Student: A tryptophan sits on one strand of this site, on a DUF3224 domain-containing protein from Pseudonocardiaceae. The binder is an antibody Fv.

The target: MSTNTYTMTSWDEHVVAGTDTGPRYAHAHATFTYQGVIEGTASVDYLLYYDEATGHGGQRAPGYGRIEGSVAGRSGTFVIRHDVAYSDDGISDRFTVVPGSGTGELTGLSGSGTAASASETVPYTFDYHLPERRAESANTRTRTADTP

The starting Fv: VH: EVQLQESGPSLVKPSQTLSLTCSVTGDSVKSNFQSWIRKFPGNKLEYMGYILSESYIFYHPSLKSRISITRDTSKNQHYLQLSSVTTEDTATYYCANLDLDYWGEGTLVTVSA VL: DIVLTQSPATLSVTPGDSVSLSCRASQSVDILLHWYQQKSHESPRLLIKYVSERESGIPSRFSGSGSGTDFTLSINSVETEDFGMYFCQQTLRTSKTFGGGTKLEIK

The two are predicted to dock like this:
């Protein structure tokens, strides 16, 4: 029984505005590997806000990530919009597939999910929809466009 | 493969600062995220803290006033400092990655007058 | 913070017996509960992650179950190499707390 996870493989963060010891916001470029229903690799860029009242992280941070790999065995790329909360208590992420971002066999992919963990590997849920494959249909005129 | 090795003194006097180094080696060292864990006499484990980035370092609440975790990414080394030690800090100290699937061999540190 | 209570503290068994080790969390940890084994003079070894997922190389006689606050590590037909300490750990919160451990020893 395999758990759906994504694992952070790098995190590169720098302050964009503010001071190193006070209120500030930062850009983080991170990379991930995905296992489970999503398989592949991702690059994600986040904007993070820190204030001393909430400690390190504390506010929800937006991010966009591009995944190269597969969903349920169907290959392609897609974009995820992340909404991540960081705090001393942990990390939570709410994410959504950006409509129209799927390529290859992932054309028409939609979905959303959640994740929470205080570790470099983060279990996720993913509720998705993929259009049916055209391999079982005899009625399409555009076979070359539908066959990657 | 990731390989982790703790180093530092095995004997520290009360009120001094305990300082340990974790050296990380291996061709697949892509993670910059390290943890420190200790095991007391009596087989109790305590997660001491971890470093995600210079902006995100998490410490066990009971240690927060005495602990410092730092790193030097150019040397692939992580450092633990624990100030004002007492005999209750006698333990085997481990470094590990954040997921805790790679552990160092551990180093016994005895705090004794 | 989250406290993990393991029971029993010591479990004395004969090789071939099947056993269950308990871990109870003071509040829900969802599926973010992991099990470690530590034999004498060795570092801890991850056995099971996310309640029930065996780490690579772990024998099938080890299994985990539970959810939320109540978790169990089961060992079917204990072998002599299995004696040692067993710890549960949560990774929902940054404290990443370990349980107090169960010692599995020969009867």
């Amino acid at each position: 029984m395999s758990t759906n996870t994504y694992t952070m493989t790098s995190w590169d963060e720098h302050v964009v505005a503010g001071t190193d010891t006070g209120p500030r916001y930062a850009h983080a470029h991170a990379t991930f590997t995905y296992q489970g229903v999503i398989e592949g690799t991702a690059s994600v860029d986040y904007l993070l806000y820190y204030d001393e009242a909430t400690g390190h992280g504390g506010q929800r941070a937006p991010g966009y990530g591009r995944i190269e790999g597969s969903v349920a065995g169907r290959s392609g790329t897609f974009v995820i919009r992340h909404d991540v909360a960081y705090s001393d208590d942990g990390i939570s992420d709410r994410f959504t597939v950006v409509p129209g971002s799927g390529t290859g066999e992932l054309t028409g992919l939609s979905g959303s999910g959640t994740a929470a963990s205080a570790s470099e590997t983060v279990p996720y849920t993913f509720d998705y929809h993929l259009p049916e494959r055209r391999a079982e249909s005899a009625n399409t005129r555009t076979r070359t466009a539908d066959t990657p | 493969e990731v390989q982790l090795q703790e180093s530092g003194p095995s004997l520290v006097k009360p009120s001094q600062t305990l300082s340990l180094t974790c050296s990380v080696t291996g061709d697949s060292v892509k993670s910059n995220f390290q943890s420190w864990i200790r095991k007391f006499p009596g087989n109790k484990l305590e997660y001491m803290g971890y470093i995600l980035s210079e902006s995100y370092i998490f410490y066990h609440p009971s240690l927060k006033s005495r602990i410092s975790i730092t790193r030097d990414t150019s040397k692939n080394q992580h450092y633990l400092q624990l100030s004002s030690v007492t005999t209750e800090d006698t333990a085997t100290y481990y470094c590990a990655n954040l997921d805790l699937d790679y552990w160092g061999e551990g180093t016994l540190v005895t705090v004794s007058a | 913070d989250i406290v993990l209570t393991q029971s029993p503290a010591t479990l004395s068994v004969t090789p071939g017996d099947s056993v269950s080790l308990s871990c109870r969390a003071s509040q829900s940890v969802d599926i973010l509960l992991h099990w470690y084994q530590q034999k004498s003079h060795e570092s801890p070894r991850l056995l099971i992650k996310y309640v029930s997922e065996r780490e690579s190389g772990i024998p099938s006689r080890f299994s985990g179950s539970g959810s939320g606050t109540d978790f169990t590590l089961s060992i079917n037909s204990v072998e002599t190499e299995d004696f040692g300490m067993y710890f549960c750990q949560q990774t929902l919160r940054t404290s990443k707390t370990f349980g107090g451990g169960t010692k599995l020893e020969i009867k």

Tutor: Every structure and binding outcome here comes from computation rather than experiment. Numbering is sequential along each chain. Binder residues carry VH or VL; unprefixed ones, like that tryptophan, W11, are the target's.

Student: VL L32 rests against S117 and P123. Is binding worse or better with VL L32E?

Tutor: Far worse, by prediction. No reliable binding pose emerges, probably because a charged carboxylate is a poor substitute for leucine against proline's nonpolar ring.

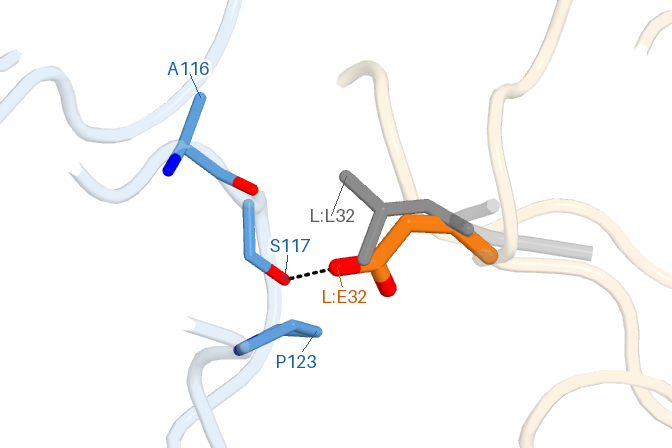
VL L32E near A116, S117 and P123, with the old side chain gray, the new orange and target residues blue. Each close-up shows one of several predicted models, with close polar atoms joined by dashes; some don't hold up in repeat predictions, and the text doesn't count them.

Student: VL E53 hydrogen-bonds to T3, while VL S52 has no steady partner. True or false: VL S52N/E53A would favor binding.

Tutor: False; predicted binding is about the same, so the parent sequence stays. The T3 bonds vanish and the asparagine only grazes S2, suggesting those bonds are dispensable.

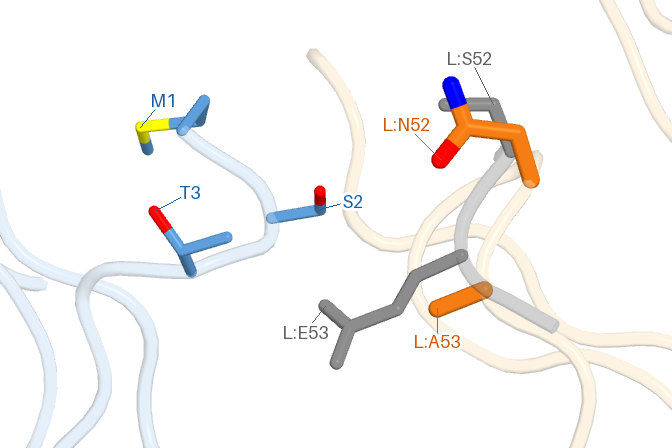
VL S52N/E53A beside target M1, S2 and T3.

Student: VH F58 brushes D88; VH L98 contacts S119 and E120, its backbone bonding to E120. Should I worry about VH F58L/L98N?

Tutor: No, it seems to leave predicted binding alone, though it isn't kept. Both new residues make only glancing contacts. The pose shifts, and fresh VL contacts with T3, T5 and P123 may offset what VH loses.

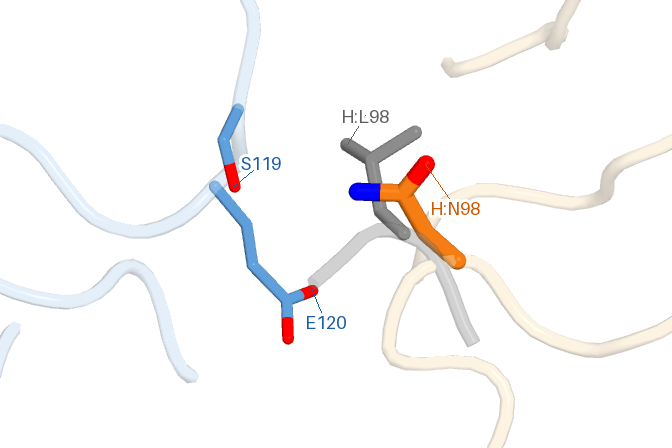
VH L98N with target S119 and E120.

Student: VL K96 touches A118 and hydrogen-bonds to its backbone. VL K96R: good idea or bad?

Tutor: Bad idea; modelled binding drops. Arginine keeps that bond and adds one to S119, but the packing on A118 goes, as does VH L98's bond to E120. The bulkier tip may fit less well despite its matching charge.

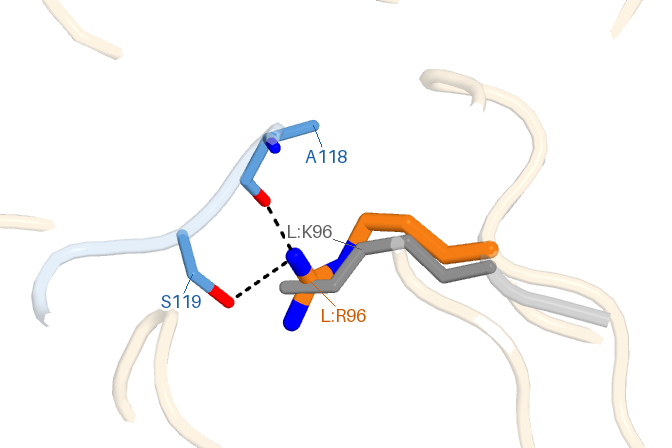
VL K96R with target A118 and S119.

Student: VL R93 lies against D89. Is binding worse or better with VL R93L?

Tutor: Predicted to be worse. Leucine meets A118 instead, and the pose moves, taking VH F33 off M8, W11 and E120. Arginine beside the acidic loop may help orient the Fv.

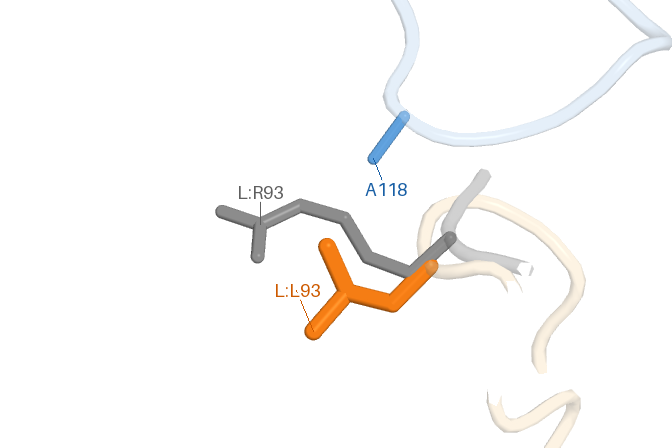
VL R93L near target A118, with the old binder laid onto the new pose.

Student: VL Y50 covers T3, T5 and P123. True or false: VL Y50N would improve on the parent sequence.

Tutor: False; it is expected to weaken binding. Asparagine scarcely reaches P123, and VH backbone bonds to E120 disappear. The broad ring probably supplies support that a small amide cannot.

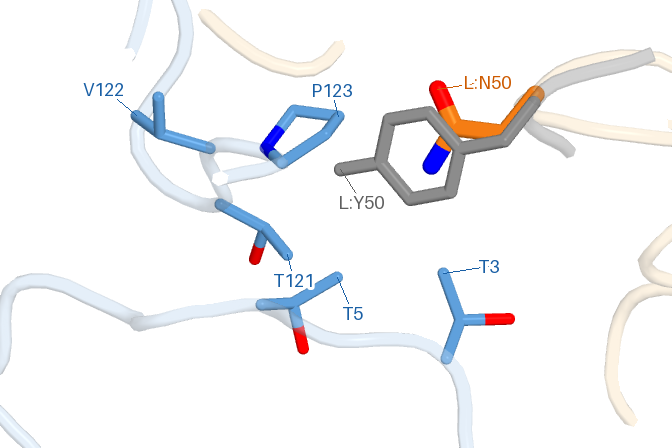
VL Y50N among target T3, T5, T121 and P123.

Student: VH Y56 leans on H56 and Y86. I'm worried VH Y56S might wreck binding. Should I be?

Tutor: Yes, binding is predicted to worsen greatly. This mutant cannot be placed on the target with confidence, plausibly because serine leaves a gap where the ring was.

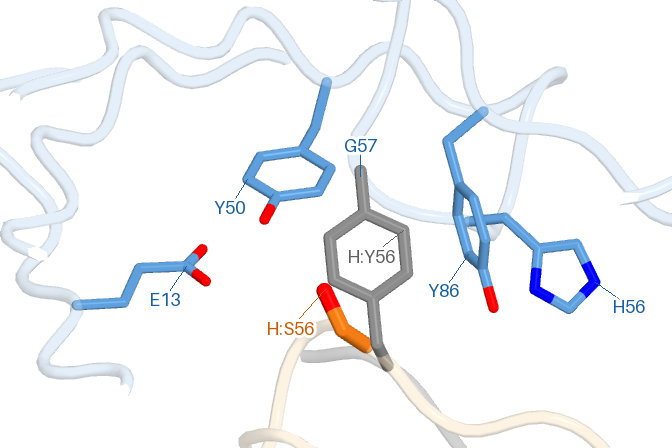
VH Y56S near target Y50, H56 and Y86.

Student: VH N32 has no steady target contact. Is VH N32H a good idea or a bad one?

Tutor: Good idea; predicted affinity rises, and this becomes the parent sequence. Histidine has no steady contact here either, so the effect may be indirect: VL Y50 gains a bond to T121's backbone, VL T91 bonds to S117, and VL T94 reaches G90.

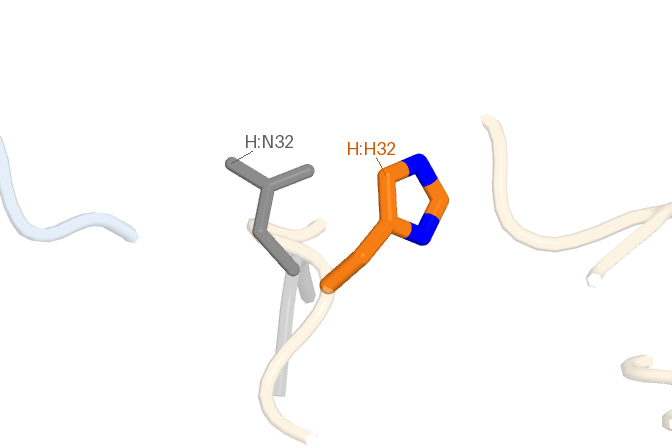
VH N32H, with no target residue close enough to draw.

Student: VL T94 bonds to the backbones of D88 and D89 and touches D89, G90 and A118. Worse or better with VL T94N?

Tutor: Better, as computed, and the edit is kept. Asparagine retains the backbone pairing with D89 and bonds to S87's backbone instead of D88's. Its longer reach probably suits this turn. Elsewhere, VH S55 gains a hydrogen bond to R24.

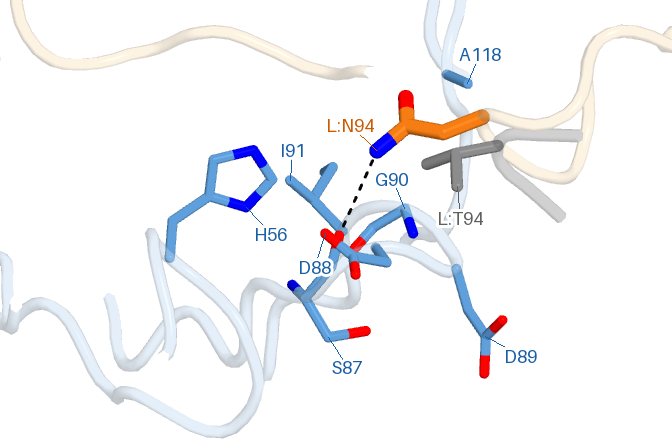
VL T94N beside target S87, D88, D89 and G90.

Student: VL I31 now contacts P123, and VL L92 contacts A116. True or false: VL I31P/L92I would favor binding.

Tutor: False; the prediction is weaker binding. Neither replacement holds a steady contact. Both are nonpolar, so shape or backbone geometry likely matters, but neither edit can be blamed alone.

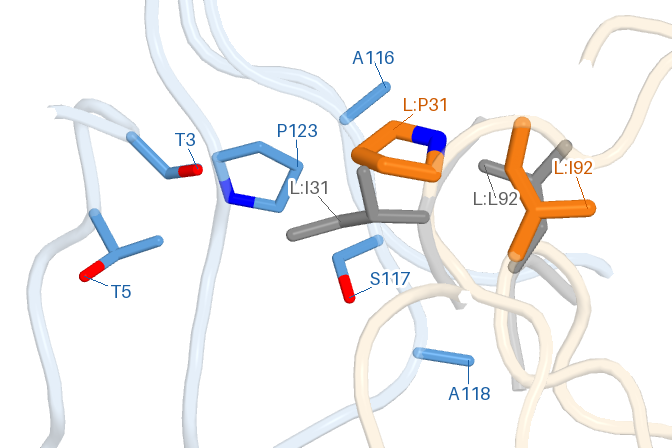
VL I31P/L92I near target A116, A118 and P123.

Student: VH S55 hydrogen-bonds to R24 and sits against the target's Y50. Should VH S55D worry me?

Tutor: Yes, modelled binding falls sharply, with no dependable pose. Aspartate could in principle pair with R24, but nearby E13 may repel it, and burying a charge is costly.

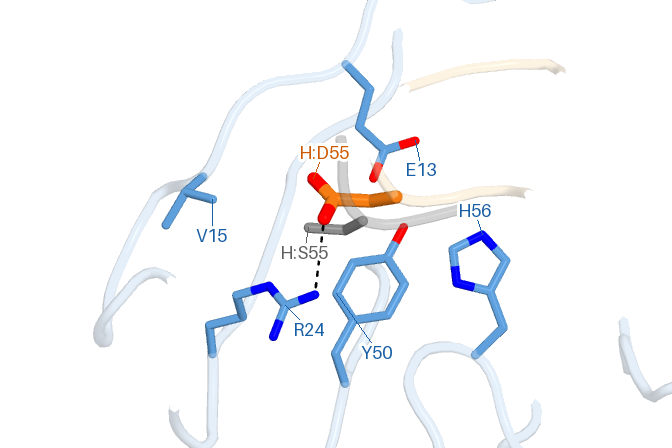
VH S55D among target E13, V15, R24 and Y50.

Student: VH Y56 now touches the target's W11, L48, Y50 and H56; VL R54 has no steady partner. VH Y56F/VL R54S: good idea or bad?

Tutor: Good idea; computed affinity rises, and both edits join the parent sequence. Phenylalanine nestles against W11, L48, H56 and I91, while VH K30 gains a salt bridge to D12. This largely nonpolar patch may prefer a ring without a hydroxyl, though the two edits' contributions aren't separated.

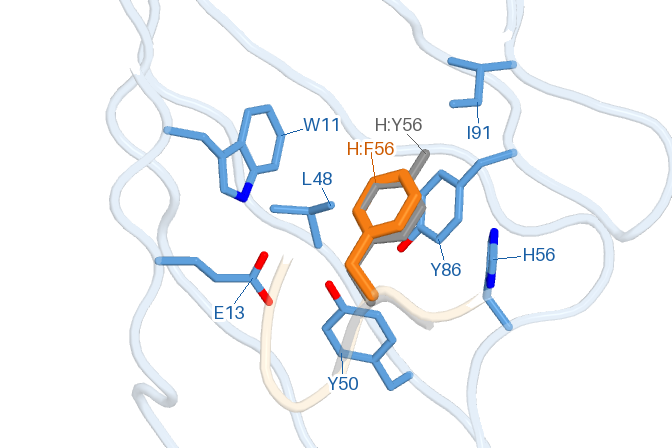
VH Y56F among target W11, L48, H56 and I91.

Student: VL N94 bonds to the backbones of S87 and D89, and VL K96 to that of A118. Is binding worse or better with VL N94W/K96W?

Tutor: Far worse in the prediction, which finds no convincing arrangement. Two bulky rings probably crowd these loops and displace the hydrogen bonds; either or both could be responsible.

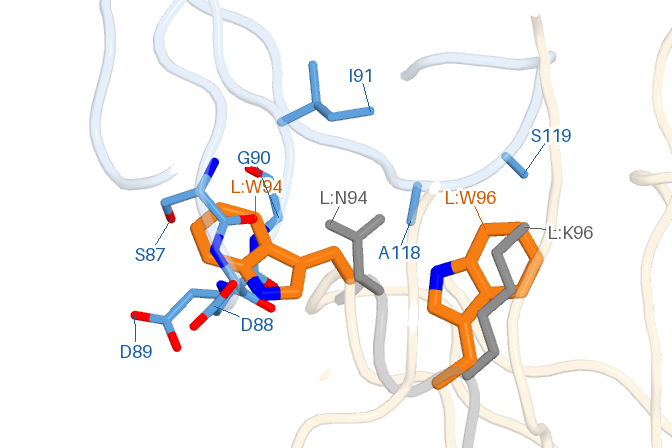
VL N94W/K96W laid onto the earlier pose, near target S87, D89 and A118.

Student: VH I57 only skims H56. True or false: VH I57H would bind better than the parent sequence.

Tutor: False; it is predicted to bind worse. Histidine skims H56 too, so local contacts don't explain it. Contacts rearrange elsewhere, with losses including VH K30's salt bridge and a bond VH H32 has by now formed with E120.

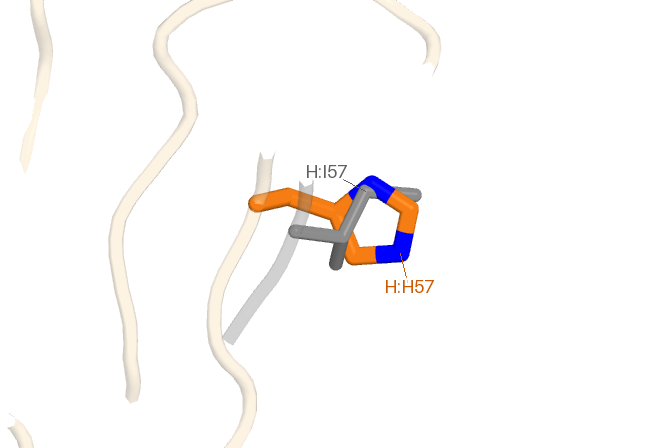
VH I57H, with no target residue near enough to show.

Student: VH S55 still meets the target's R24 and Y50. VH D99 touches S119 and bonds to E120's backbone, close to that residue's like charge. Should I fear VH S55L/D99N?

Tutor: Yes, binding is expected to worsen. Leucine spreads over target E13, H14, V15 and Y50 but loses the R24 bond. Asparagine removes the repulsion and adds bonds to S119 and T121, yet VH H32 and VH F33 lose theirs to E120. The losses may outweigh the gains, with neither edit singled out.

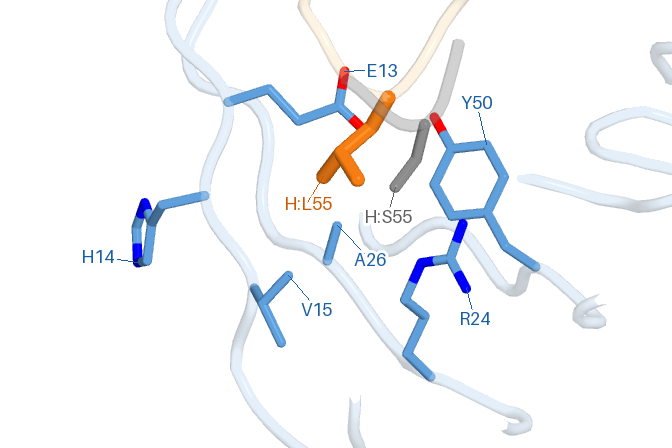
VH S55L among target E13, H14, V15, R24 and Y50.

Student: Which design comes out best overall?

Tutor: The one with VH N32H/Y56F and VL R54S/T94N. It is predicted to bind far better than the start, with a confidently modelled interface.

Its sequence: VH: EVQLQESGPSLVKPSQTLSLTCSVTGDSVKSHFQSWIRKFPGNKLEYMGYILSESFIFYHPSLKSRISITRDTSKNQHYLQLSSVTTEDTATYYCANLDLDYWGEGTLVTVSA VL: DIVLTQSPATLSVTPGDSVSLSCRASQSVDILLHWYQQKSHESPRLLIKYVSESESGIPSRFSGSGSGTDFTLSINSVETEDFGMYFCQQTLRNSKTFGGGTKLEIK

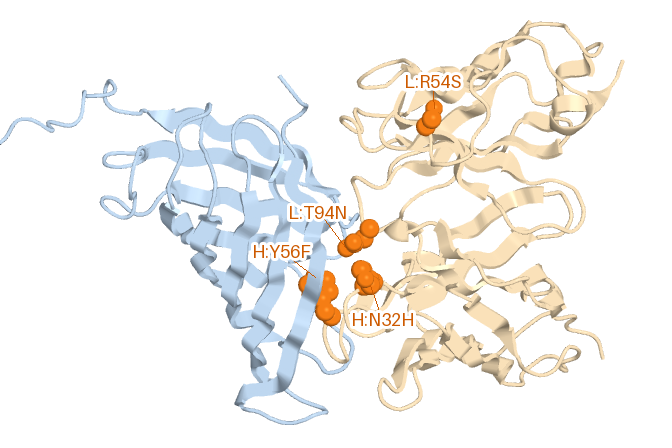
The whole final complex, target pale blue and binder pale orange, with side chains that differ from the start as orange spheres.

Student: So what does this target want from a binder?

Tutor: The predictions favor an aromatic ring at VH 56, against W11, L48, H56 and I91, with a small, neutral serine at VH 55 bonding to R24. In the best design, VH H32, VH F33 and VH D99 gather around E120, while VH K30 and VH K64 pair with D12 and D88.

On VL, they favor nonpolar packing around P123 and A116, supplied by VL I31, VL L32 and VL L92, with the ring of VL Y50 beside T121. The target's loops suit polar partners: VL R93 beside D89, VL N94 bonding to the backbones of S87 and D89, and VL K96 to that of A118.

They argue against acids at VL 32 or VH 55, small replacements for the rings at VH 56 or VL 50, histidine at VH 57, and paired tryptophans at VL 94 and VL 96. Even arginine for VL K96 is disfavored, so keeping a charge does not guarantee keeping the fit.